# An antibody Fv against a Tsi6 family immunity protein

The target is a Tsi6 family immunity protein from Thalassolituus, or possibly one domain of it.

Target: MSDYNEKYDLLVSSAVAALEELKKFENQGSSYPWVESIKNQIEFIKTHAENRKNPVKELGNGKTFNYGIVSSRNLTSPDEEVLKDKLDDVTENLQNVWDD

Starting Fv: VH: QVQLQQPGAELVKPGASVKLSCKASGYPINLLTINWVKQRPGQGLEWIGNIYRLDGYIHYNEKFKNKATLTVDTSSSTAYMQLSSLTSDDSAVYYCANLNTFKSYWGQGTLVTVSA VL: DIVMTQAAPSVPVTPGESVSISCRSSKSVVRSNGETRLYWFLQRPGQSPQLLIYRASHRASGVPDRFSGSGSGTAFTLRISRVEAEDVGVYYCLQSVSYPHTFGAGTKLELK

Here is the predicted structure of the unmutated complex.
Amino acid sequence: MSDYNEKYDLLVSSAVAALEELKKFENQGSSYPWVESIKNQIEFIKTHAENRKNPVKELGNGKTFNYGIVSSRNLTSPDEEVLKDKLDDVTENLQNVWDD
Amino acid sequence: QVQLQQPGAELVKPGASVKLSCKASGYPINLLTINWVKQRPGQGLEWIGNIYRLDGYIHYNEKFKNKATLTVDTSSSTAYMQLSSLTSDDSAVYYCANLNTFKSYWGQGTLVTVSA
Amino acid sequence: DIVMTQAAPSVPVTPGESVSISCRSSKSVVRSNGETRLYWFLQRPGQSPQLLIYRASHRASGVPDRFSGSGSGTAFTLRISRVEAEDVGVYYCLQSVSYPHTFGAGTKLELK
């Protein structure tokens, strides 16, 4: 079974979906620093997953993503739950690629 | 392979607090989502919440928001759940688990007995 | 909260029979990416739960092919062909599509 490629495909797909949703927060001519922080982290994840490299390992020892905390502090309205759901998908798929 | 190790039992008095441990091996704990699950004697499984990394990516079942506190200590590779203001309703087995899309890893459970 | 309903609290079975266990959800358990977040667990007496089926229909590693899952959207079935004594225990469905994650109440498989 090609679980290896499926795991990375799911991670890329979830990262793409999150980035598409983030565009709604940028379409008013500027983006807040917290939006840019999440975007940069998700783009890092997407790029490494496309190359079948584990983004957590590529980030380096002692370093961590914090888009979960950033999103929980800034995405507080019901209209923003779609982005939260898509970021949760990225988190789930990050765990699935560790064995690789 | 991920292994989650829990102490077997805790005997505690009503009104006290207890801090349950879940030690991970075979994986860095900061890469795991640790779920906590309650099971009263002879009853079903109830999801309490999960934590990813010690920096607070935490979800609680609203039922347990004022009962349980989840933390992670990366240096000891241990997740914790503190249960506060214990009553007899808190007597149960508490599991920690990593529940991925493709696989799951469960601790053996800690039996908490709240008795006067 | 998504409510997971396992209508049968127990199912008696004779070894060698086939059985089906049902689970229904109050809302779709399919994520926006098309992934069905429905799982089946077996808890044998005195043991921790064990994953049997992920994504509604995929067997976890090491699970015999006599276990199979099916269903879509809100209605799911776990089928066990040729039941063996080691299959005795309580079967739970779980959704992880939304928070809080929720289990069904369980269906106990008992030998006659």

The site is mostly helical. VH reaches target T91, Q95, N96, W98 and D99, along with V56 and the first helix, while VL arginines pair with target E6, D89 and E92. Residues are numbered sequentially along each chain. All structures and binding outcomes here come from computation, and none has been measured.

## CDR-H1 and CDR-L3

VH Y27V + VL Y99T leaves predicted affinity about the same. VH Y27 hydrogen-bonds to target W98 and the D99 backbone and rests against both, whereas valine keeps only the W98 contact. VL position 99 makes no lasting contact with either side chain. The tyrosine's hydrogen bonds seem dispensable in this pose, and the starting design remains the running best.

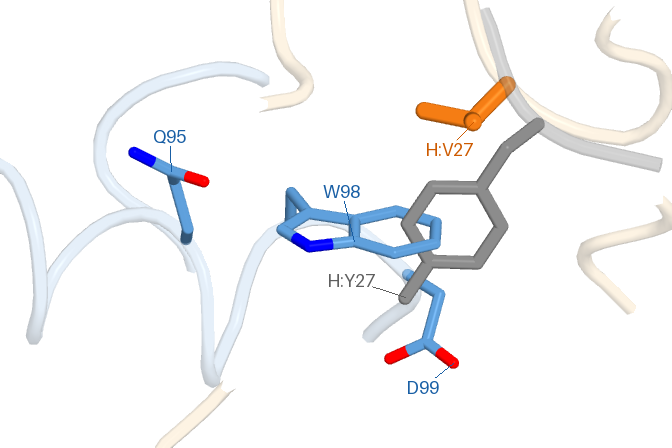
VH Y27V near target Q95, W98 and D99, with the old side chain gray, the new one orange and target residues blue. These views use one predicted model apiece and draw its polar contacts as dashes; the text counts only contacts that most of the models share.

VH L31Y + VL Y99I is a better predicted binder. VH L31 lies against target V56 and W98. Tyrosine keeps V56, reaches the loop residues T64 and F65, and hydrogen-bonds to the F65 backbone as the pose shifts. VL I99 stays out of steady contact, so the VH swap is the likelier cause, though it is not tested alone. Both carry forward.

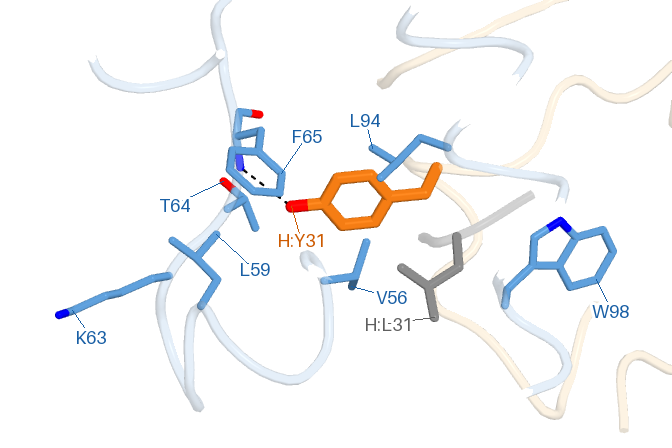
VH L31Y among target V56, T64, F65, L94 and W98.

## The VH loops and CDR-L1

With VH D55S + VL R37Y, predicted affinity decreases. VH D55 only grazes target I69, but VL R37 forms a salt bridge with target E92 that neutral tyrosine cannot replace. That loss is a plausible cause, although the variant has no reliable pose to confirm it.

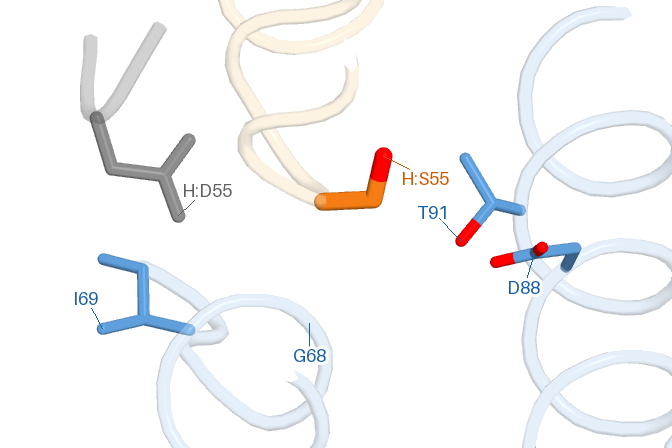
VH D55S near target G68, I69, D88 and T91, with the variant laid onto the earlier pose.

VH N100Y is a much poorer predicted binder. The CDR-H3 asparagine hydrogen-bonds to target N96 and the Q95 backbone. No dependable pose emerges with tyrosine, perhaps because a rigid ring cannot place its polar group where the amide sits.

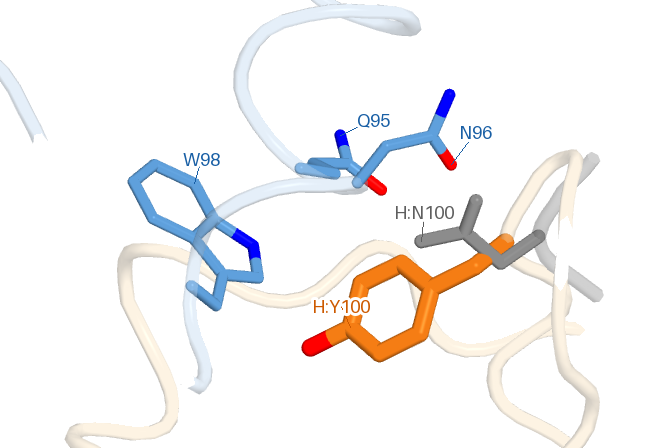
VH N100Y beside target Q95, N96 and W98.

For VH L32E + VH T101D, predicted affinity decreases sharply. VH L32 leans on target W98, and VH T101 brushes target E92 and N96. The variant's placement is uncertain, but adding negative charge to face an already acidic helix probably causes repulsion. Neither swap is kept.

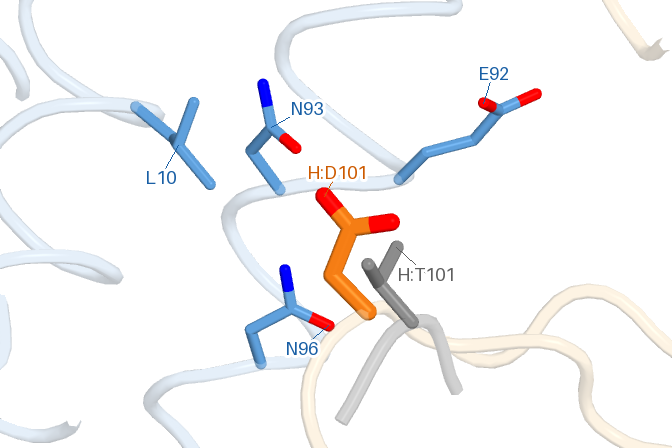
VH T101D near target L10, E92, N93 and N96.

VH Y52L is a much better predicted binder and becomes the running best. The CDR-H2 tyrosine sits against target T91, while leucine only skims T91 and Q95. The new contacts appear nearby: VH L54 now meets target F65 and T91 and forms a backbone-to-backbone hydrogen bond with I69. Removing the ring probably lets the loop settle closer, so a swap can help through its neighbours.

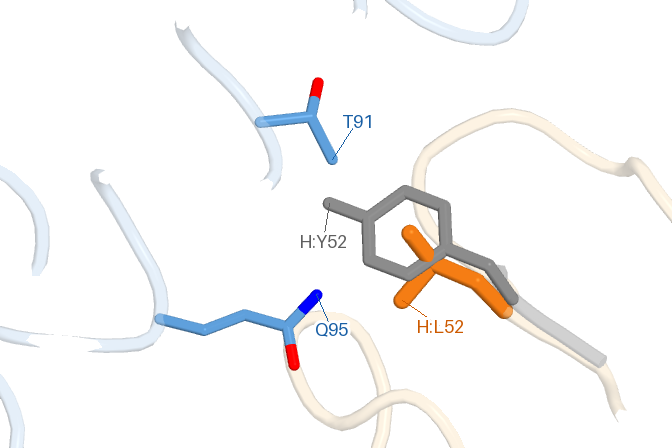
VH Y52L beside target T91 and Q95.

With VH Y31K + VH N100L, predicted affinity decreases steeply and no trustworthy pose remains. Lysine removes the ring that lies against target V56 and F65, and leucine's side chain cannot hydrogen-bond to the target Q95 backbone as asparagine does. Either loss could be responsible.

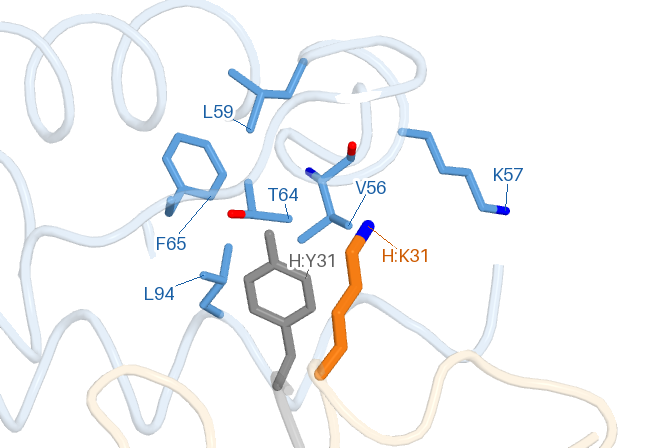
VH Y31K near target V56, T64, F65 and L94, with the variant laid onto the earlier pose.

## CDR-H1 and CDR-H2

VH L32R is a poorer predicted binder. Leucine rests on target W98, whereas arginine makes only glancing contact with target Q95, W98 and D100. The hydrogen bond from VH N98 to target Q95 also disappears. Despite the nearby acids, arginine finds no salt bridge, and a compact nonpolar side chain seems to fit better.

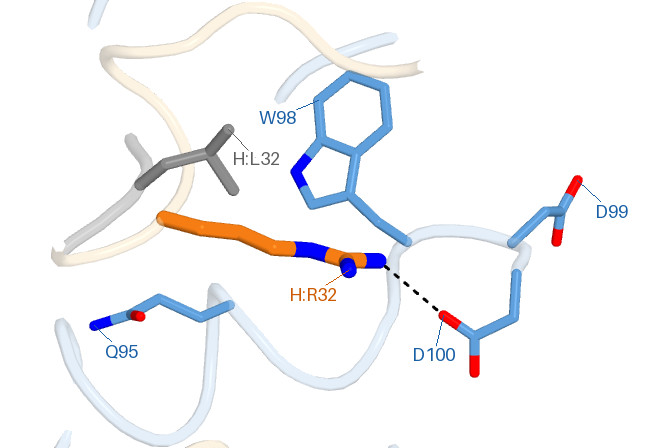
VH L32R near target Q95, W98, D99 and D100.

After VH Y27R, predicted affinity decreases greatly. In the running best, this tyrosine hydrogen-bonds to target N54 and contacts V56 and W98. Arginine keeps W98 and bonds to the Q95 backbone, but VH Y31 loses target F65 and VH L32 loses W98. Since valine was tolerated earlier, the trouble may be the charge, or a CDR-H1 that now depends more on the ring.

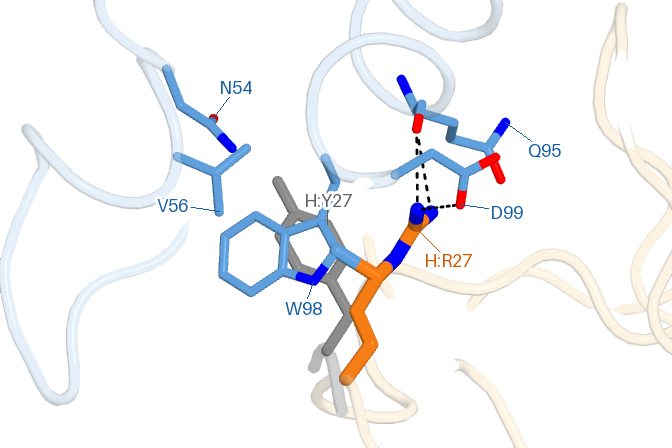
VH Y27R among target N54, V56, Q95, W98 and D99.

VH Y31Q + VH L54T gives a far poorer predicted binder. Glutamine gives up the tyrosine's hold on target F65 and is only loosely near V56, Q95 and W98. Threonine keeps none of the leucine's contacts with target F65, Y67, I69 and T91. Both swaps strip nonpolar surface from around F65, which likely explains the drop, though their shares cannot be separated.

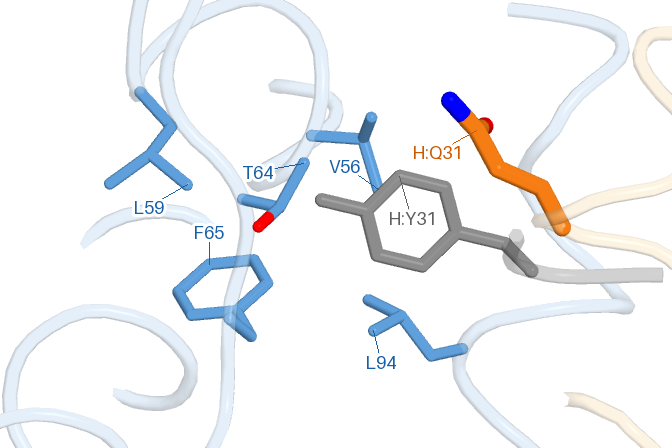
VH Y31Q near target V56, T64, F65 and L94.

Predicted affinity decreases markedly with VH L52H + VH D55V. Histidine sits against target T91 more fully than leucine. Valine trades the aspartate's backbone bond to target S72 for bonds to G68 and I69, contacts Y67 and T91, and removes a negative charge near target D88. That looks attractive locally, yet VH Y31 loses target F65 and VH L54 loses its I69 bond. The new contacts apparently fail to compensate.

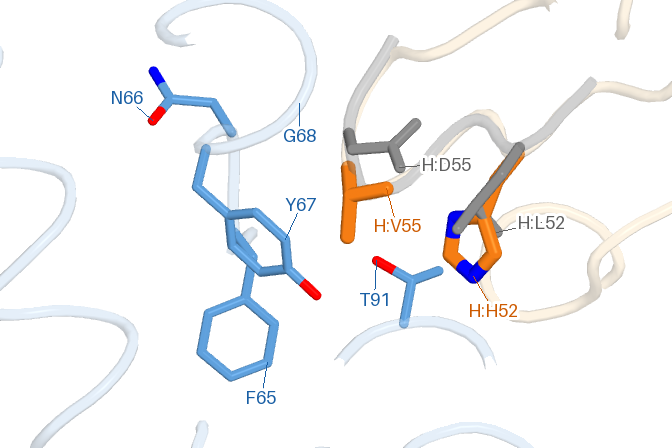
VH L52H + VH D55V near target F65, Y67, G68 and T91, with the old binder laid onto the new pose.

## CDR-H3 and the C-terminal helix

VH N100R + VH T101K is a better predicted binder. Arginine keeps the asparagine's hydrogen bond to the target Q95 backbone and forms a salt bridge with D99, which VH K103 gives up. Lysine replaces the threonine's backbone bond to target N96 with an E92 salt bridge, a hydrogen bond to N93 and contact with L10. Flexible, positive side chains appear to suit this acidic stretch. The pair shares the credit and enters the running best.

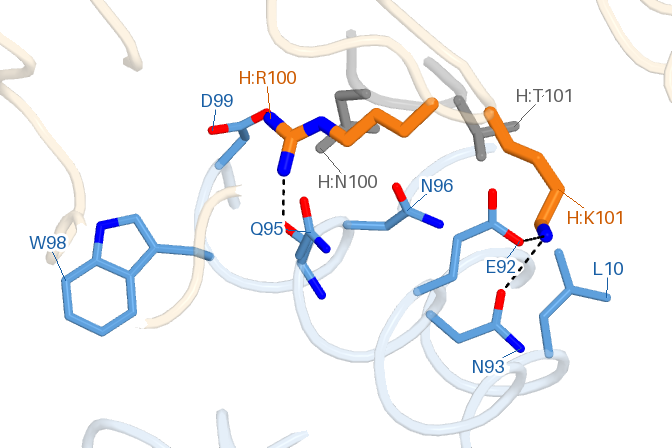
VH N100R + VH T101K against target L10, E92, N93, Q95, N96 and D99.

## CDR-H1 with CDR-L3 and CDR-H2

With VH L32R + VL S98Q, predicted affinity decreases. Leucine and arginine alike now just brush target Q95, and VL position 98 has no stable contact before or after. VH K101 slips off target L10. These small changes explain little, but the result agrees with VH L32R alone.

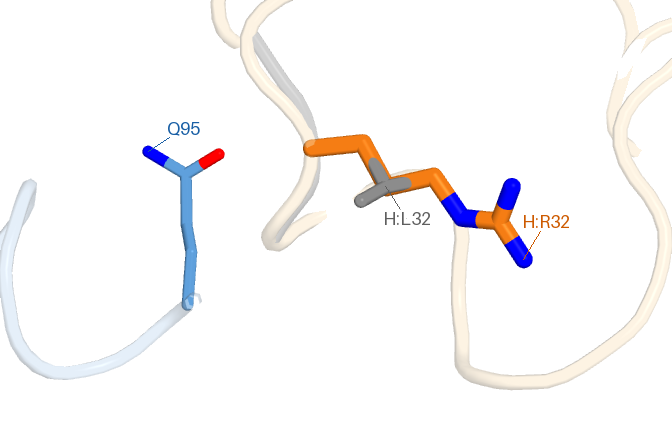
VH L32R beside target Q95.

VH Y27I + VH L52R is a far poorer predicted binder. VH Y27 now hydrogen-bonds to the backbone of target L94 and Q95 and contacts Q95 and W98, while isoleucine keeps only W98. Arginine goes beyond the leucine's light touch, meeting target T91 and forming a salt bridge with D88. However, the pose shifts and VH Y31 loses target T64 and F65, which may outweigh the new charge pair.

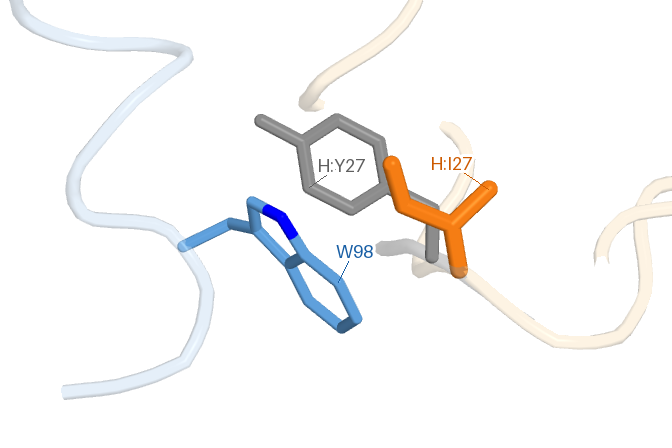
VH Y27I beside target W98, with the old binder laid onto the new pose.

VH T33P + VH Y57S leaves predicted affinity essentially unchanged. Proline replaces the threonine's hydrogen bonds to target Q95 with simple contact, and serine touches target G68 where tyrosine lay against S72 and K84. The pose shifts, moving VH Y31 from target T64 and F65 to Q95 and W98. Losing F65 is therefore not always costly, though the contacts do not show why. The running best stands.

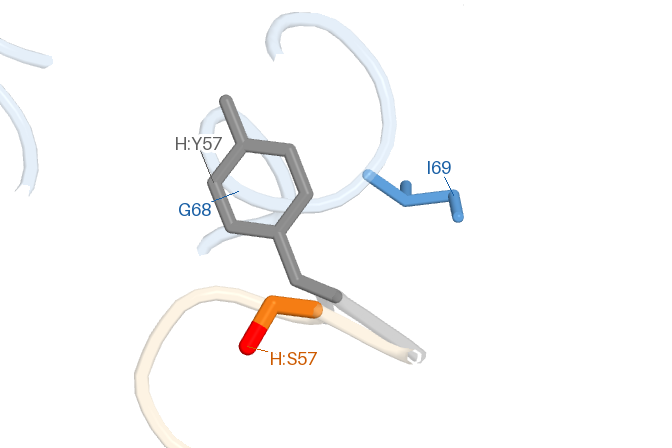
VH Y57S near target G68 and I69, with the old binder laid onto the new pose.

## The whole interface

The best design overall carries VH L31Y + VH Y52L + VH N100R + VH T101K + VL Y99I. It is a much better predicted binder than the start, with a confidently modelled interface.

Final Fv: VH: QVQLQQPGAELVKPGASVKLSCKASGYPINYLTINWVKQRPGQGLEWIGNILRLDGYIHYNEKFKNKATLTVDTSSSTAYMQLSSLTSDDSAVYYCANLRKFKSYWGQGTLVTVSA VL: DIVMTQAAPSVPVTPGESVSISCRSSKSVVRSNGETRLYWFLQRPGQSPQLLIYRASHRASGVPDRFSGSGSGTAFTLRISRVEAEDVGVYYCLQSVSIPHTFGAGTKLELK

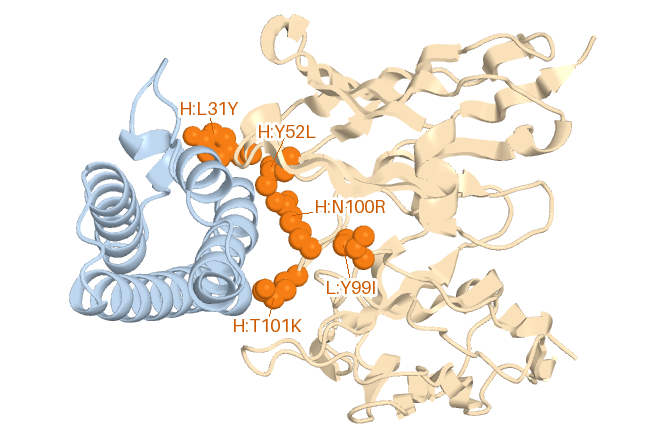
The final complex, with the target pale blue, the binder pale orange and side chains that differ from the start as orange spheres.

The predictions favor nonpolar cover around target V56, F65 and T91, supplied by tyrosine at VH 31 and leucine at VH 54, with leucine at VH 52 apparently leaving them room. Along the C-terminal helix they favor hydrogen bonds to target Q95 and long positive side chains: VH R100 for D99, VH K101 and VL R37 for E92, and VL R31 for D89. VH Y27 lies against target W98, while VH F102 and VL R55 meet the first helix. VL R31, VL R55 and VH F102 are never varied, so their importance is inferred from contacts alone.

The predictions disfavor arginine at VH 27 or 32 and tyrosine at VH 100. From paired swaps, they also caution against acids facing the C-terminal helix, replacing VH Y31, and histidine or arginine at VH 52. Positive charge seems to help only in particular places, and a new contact may be worth little if the neighbouring loops lose theirs.